# A minibinder interface with a cupin type-2 domain

The target was a cupin type-2 domain-containing protein from *Halolactibacillus*.

Target sequence: MYPFNRLPRQNSVPYVTNIDTLTQQNNAYRRVIWTGDELQLVVMSIPPMGDIPLERHDAEDQFIRVEQGQAWAIVGPNEQQLNQQWILEEDDVLLIPKGYAHYIKNLNNAPLKLYTLYAPPHHPPHVIEQLPS

Starting binder: MLSEEERELREFLRERVDITEEQLIRWATNYVREIGGSEEDVEEIYRAAKEAGDLEVIVEELEKRLPGFASAPENVRRKIVGAFKLLLMKALAQ

All structures and effects on binding described here were computational predictions, untested by experiment.

## The helices facing target I87 and W72

Round 1 made the change Y31L in binder helix 2, and the variant scored far below the starting design, which remained the reference. The tyrosine had hydrogen-bonded to the backbone of target I87. Leucine offered neither a hydroxyl nor an aromatic ring, but the variant could not be placed reliably on the target, so the cause stayed uncertain.

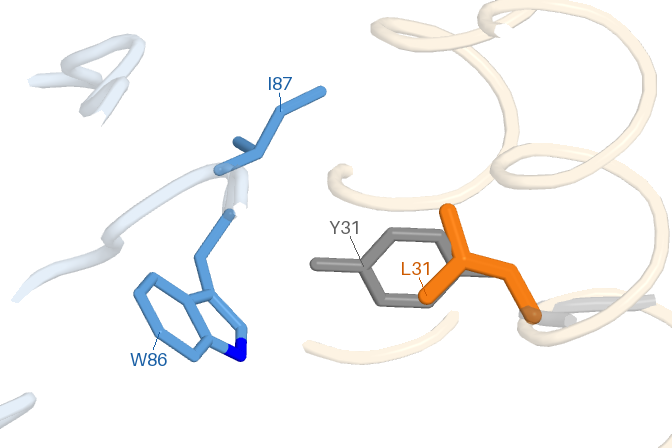
Y31L laid onto the earlier pose near target W86 and I87, with the old side chain gray, the new one orange and target residues blue. Each close-up shows one of several predicted models, with close polar atoms joined by dashes; the text follows the consensus of the predictions, so the two can differ.

In round 2, L86V in binder helix 5 outperformed the reference in silico by a wide margin and was carried forward. Leucine had rested against target W72, whereas valine met both W72 and L107. Binder I19 also reached target I74, while binder N75 left target E89. The shorter, β-branched side chain may have let the helix settle better against this hydrophobic patch.

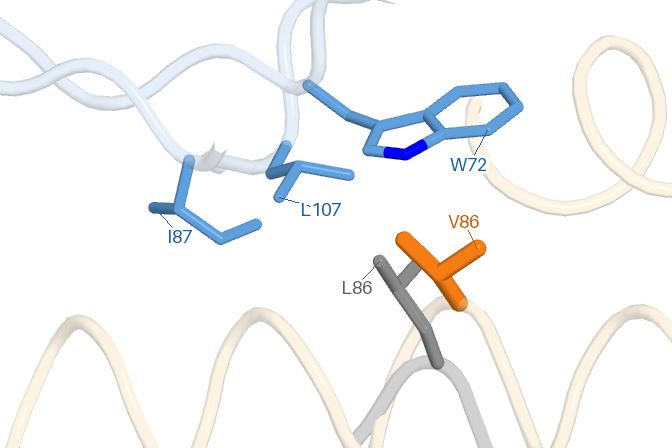
L86V beside target W72, I87 and L107.

Round 3, L9Q in binder helix 1, scored level with the new reference and was not kept. Leucine had lain against target W72 and K105, but the polar glutamine found no lasting partner. Binder F12 also lost target W72. New packing of binder V17 against target I74, and binder M89 against target K105 and L107, may have compensated.

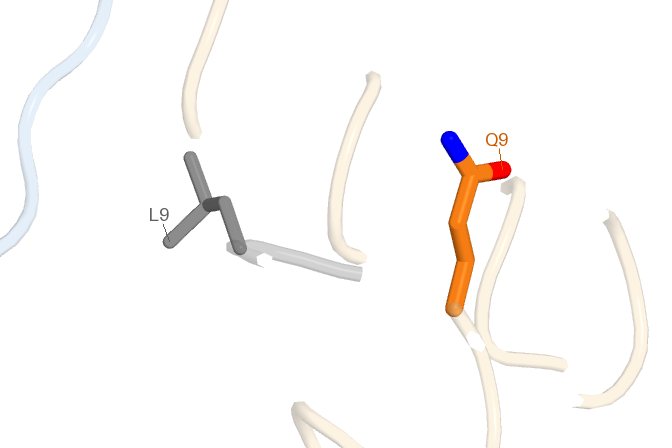
L9Q with the old binder laid onto the new pose and no target residue close enough to draw.

The calculation favored L13I, also in helix 1, and this round 4 variant became the reference. Isoleucine only grazed target W72, against which leucine had packed. Binder F12 gained target L54 and L82, and binder R16 also reached L54, although the losses included a salt bridge between binder E8 and target K105. The benefit therefore seemed indirect, perhaps arising from a repositioned helix.

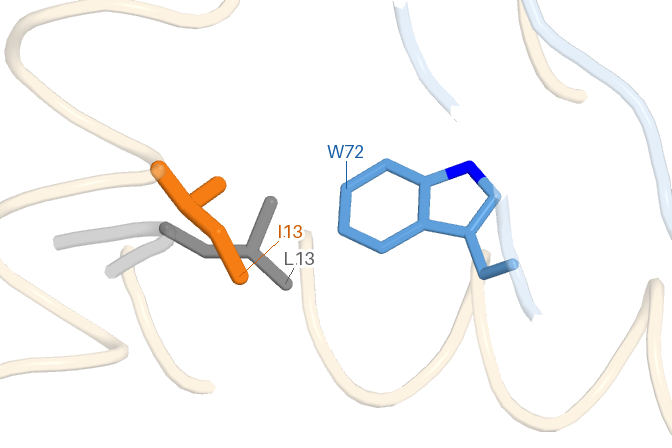
L13I beside target W72.

## The loop after helix 1 and the middle of helix 5

Round 5 introduced D18E in the binder loop after helix 1 and was strongly disfavored. Aspartate had contacted target Q81 and formed a main-chain hydrogen bond with target L82; glutamate merely brushed target Q80. The main-chain bond from binder R16 to L82 also disappeared, as did F12's packing with L54 and L82. Because the charge was conserved, the extra methylene probably disturbed the backbone pairing.

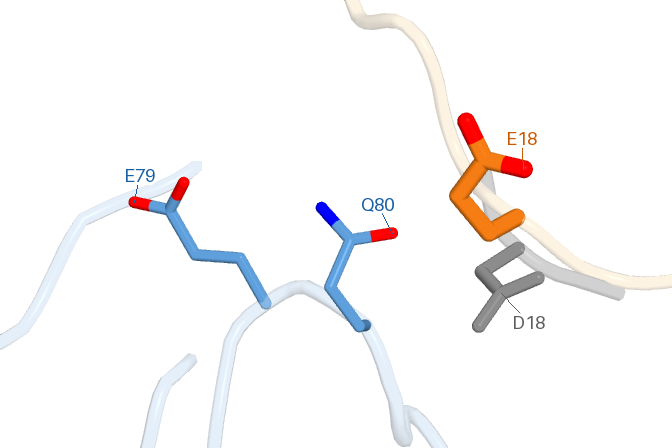
D18E near target E79 and Q80, with the old binder laid onto the new pose.

In round 6, V86L returned leucine to helix 5 and scored far below the reference, so valine stayed. Leucine kept the contact with target W72 and added I87, but binder M89 lost W72 and binder R16 lost target L54. Its extra bulk may have displaced neighboring contacts.

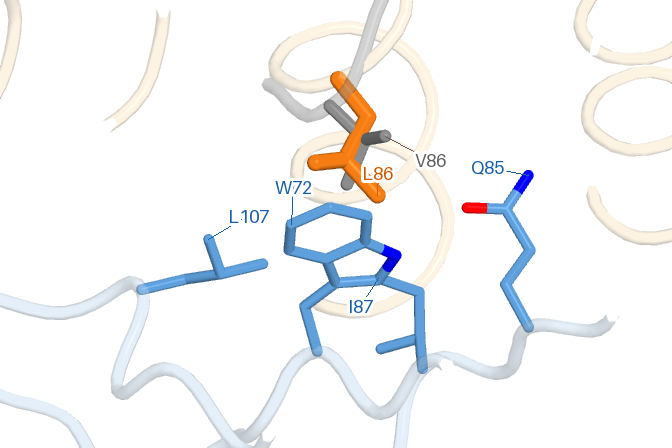
V86L among target W72, Q85, I87 and L107.

## Helix 2 and the interface margins

W27N in binder helix 2 made little difference to the calculation in round 7 and was set aside. Tryptophan had hydrogen-bonded to the backbone of target Q85 and covered Q85, W86 and I87, whereas asparagine scarcely reached Q85. Binder Y31 also lost its hold on I87. Gains elsewhere, including a hydrogen bond from binder R16 to the backbone of target E79, may have offset these losses.

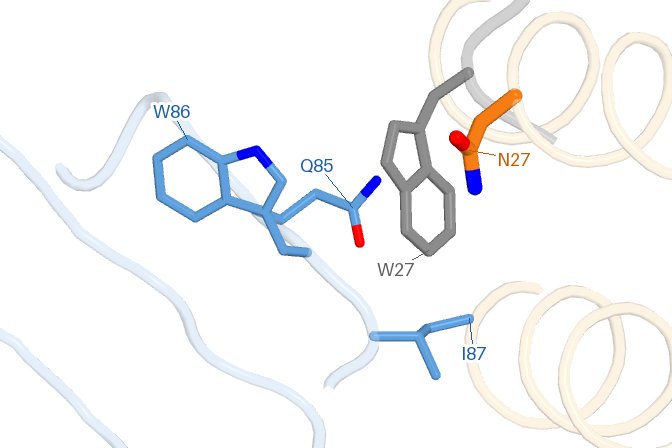
W27N beside target Q85, W86 and I87.

Round 8 tried W27Q, which scored above the reference and replaced it. Glutamine exchanged tryptophan's broad contacts for a hydrogen bond to target Q85, and binder L24 came to rest against that residue. As with asparagine, R16 gained its bond to target E79 and Y31 lost its bond to target I87. The difference between the two amides plausibly lay in reach, glutamine being longer by one methylene.

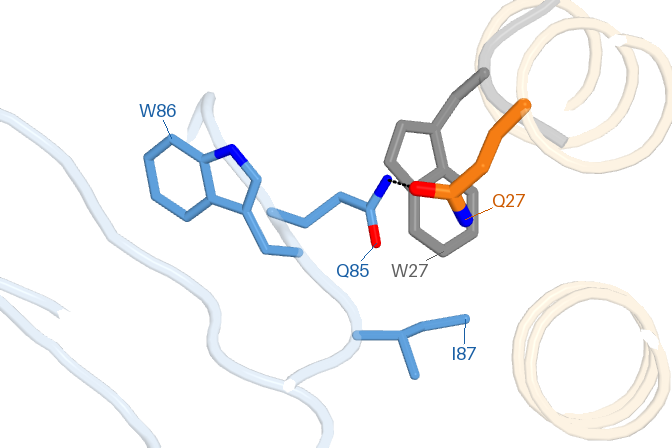
W27Q beside target Q85, W86 and I87.

In round 9, N30E in helix 2 performed much like the reference in silico and was not adopted. Neither side chain engaged the target consistently, leaving the new charge without an evident partner there.

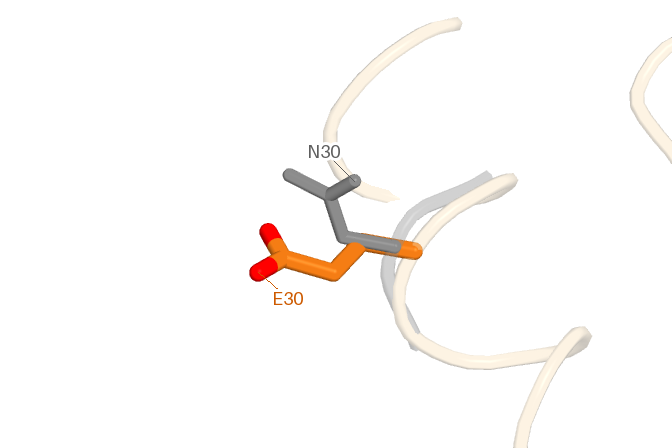
N30E, with no target residue near enough to draw.

Round 10, S71E in a binder loop, was likewise neutral and was dropped. Serine and glutamate both lacked any persistent contact with the target.

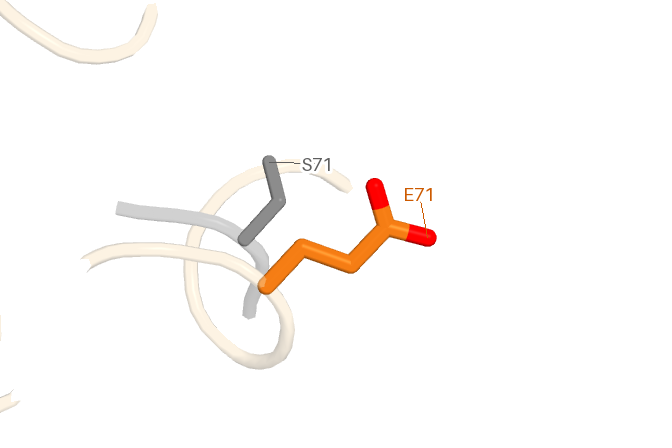
S71E, with no target residue within drawing distance.

Q23E in helix 2 scored on a par with the reference in round 11 and was not retained. Glutamine had made no stable contact, and glutamate only skimmed target Q85, apparently too lightly to matter.

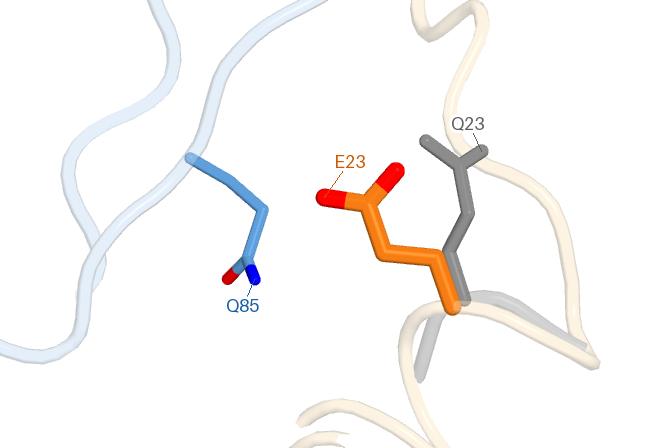
Q23E near target Q85.

## Contacts around target N83 to E89 and L107

Round 12 placed I19Y in the binder loop after helix 1; it underperformed severely in silico and was discarded. Isoleucine had lain along target N83, Q84 and Q85, but tyrosine retained only Q85, and binder M89 lost target K105. The long, rigid ring probably fitted this strand less well than a compact aliphatic group.

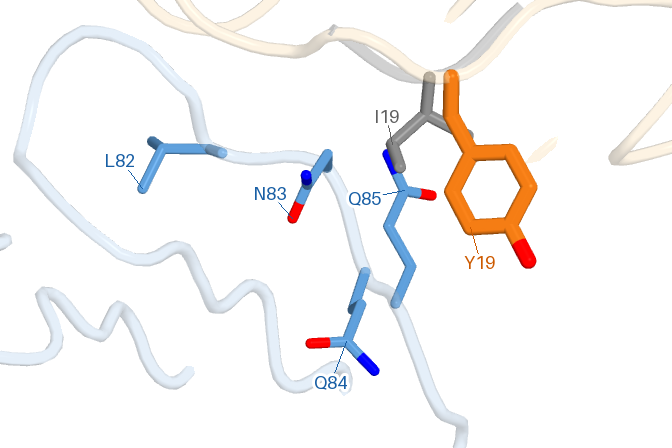
I19Y alongside target L82, N83, Q84 and Q85.

The calculation showed no clear preference for K85Q in helix 5 in round 13, so lysine remained. Both residues hydrogen-bonded to the backbone of target L107. Glutamine gave up lysine's bond to target N108 but packed against L107, suggesting that a neutral donor could serve here.

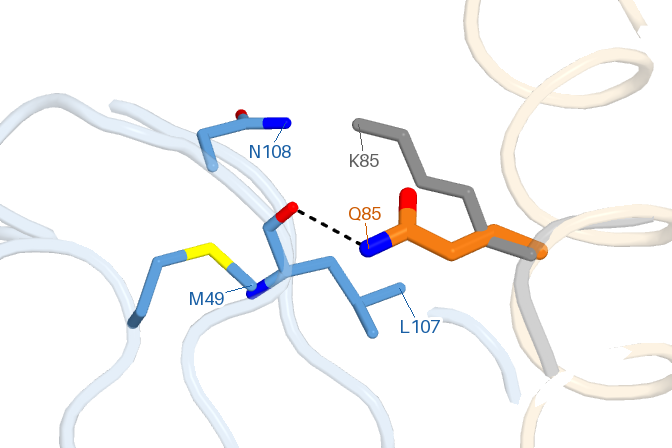
K85Q near target M49, L107 and N108.

In round 14, R78F in helix 5 roughly matched the reference and was not carried forward. The binder's main-chain bond to target Q70 survived, while the salt bridge to target E89 gave way to packing against Q70, E89 and N108. That packing, with a new bond from the backbone of binder K79 to E89, may have balanced the lost charge pair.

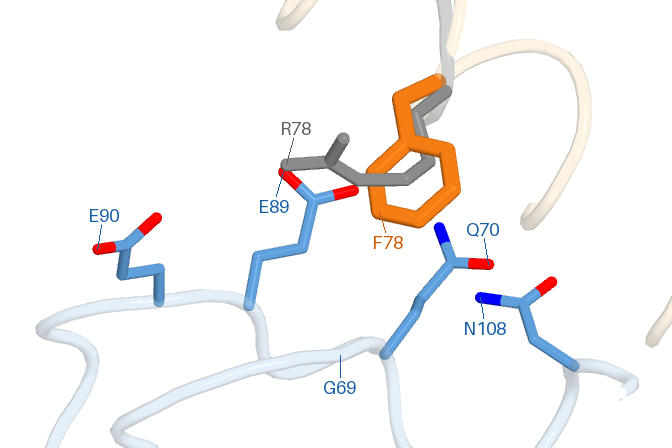
R78F among target Q70, E89 and N108.

Round 15, Y31W in helix 2, scored about the same as the reference, which stood. By then tyrosine made only marginal contact with target I87, and tryptophan held no steady contact. Together with Y31L, this hinted that aromatic bulk mattered more than the hydroxyl, although the two changes were made in different backgrounds.

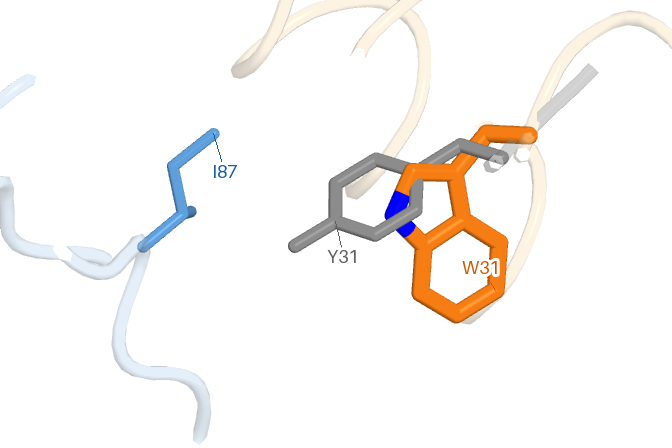
Y31W near target I87.

Round 16 repeated V86L in helix 5, now with Q27 present, and it was again strongly disfavored. Both side chains touched target W72, I87 and L107, so their own contacts did not explain the result. Binder R16, L24 and M89 lost their packing with target Q80, Q85 and K105, respectively, consistent with leucine altering how the whole binder sat.

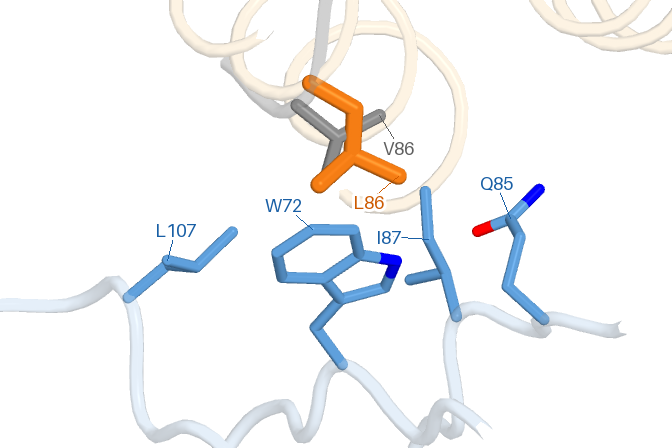
V86L beside target W72, Q85, I87 and L107.

## The interface as a whole

The best design was the round 8 variant, which carried L13I, W27Q and L86V. It scored far above the starting binder, and its interface was predicted with confidence.

Final binder: MLSEEERELREFIRERVDITEEQLIRQATNYVREIGGSEEDVEEIYRAAKEAGDLEVIVEELEKRLPGFASAPENVRRKIVGAFKVLLMKALAQ

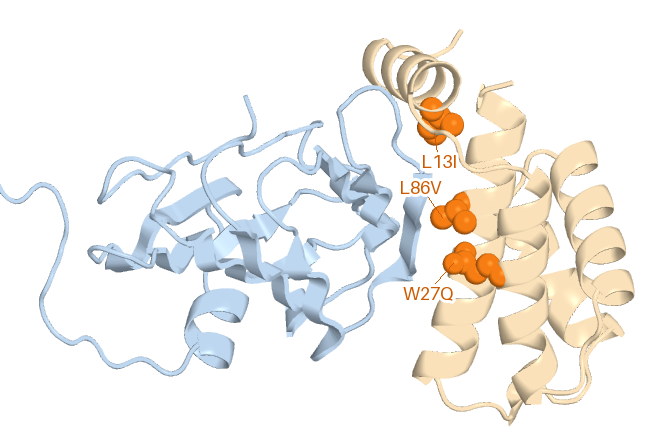
The final complex, with the target pale blue, the binder pale orange and side chains that differ from the start as orange spheres.

The predictions favored a compact valine at binder position 86 against target W72, I87 and L107, with binder M89 alongside on W72 and K105. They also favored main-chain pairing of binder R16 and D18 with target L82, and an aliphatic I19 along target N83 to Q85. Isoleucine was preferred to leucine at binder position 13, where it accompanied packing of the aromatic F12 against target L54, L82 and Y103. Binder position 27 did best with an amide long enough to hydrogen-bond to target Q85.

Binder R78 and K85 supplied polar contacts, but each tolerated an uncharged replacement that preserved its hydrogen bond to target Q70 or L107, respectively. Glutamate at binder positions 23, 30 and 71 brought no predicted benefit. The changes to avoid, according to the calculation, were the enlargements D18E, I19Y and V86L, and, at least in the starting background, replacement of the aromatic Y31 by leucine.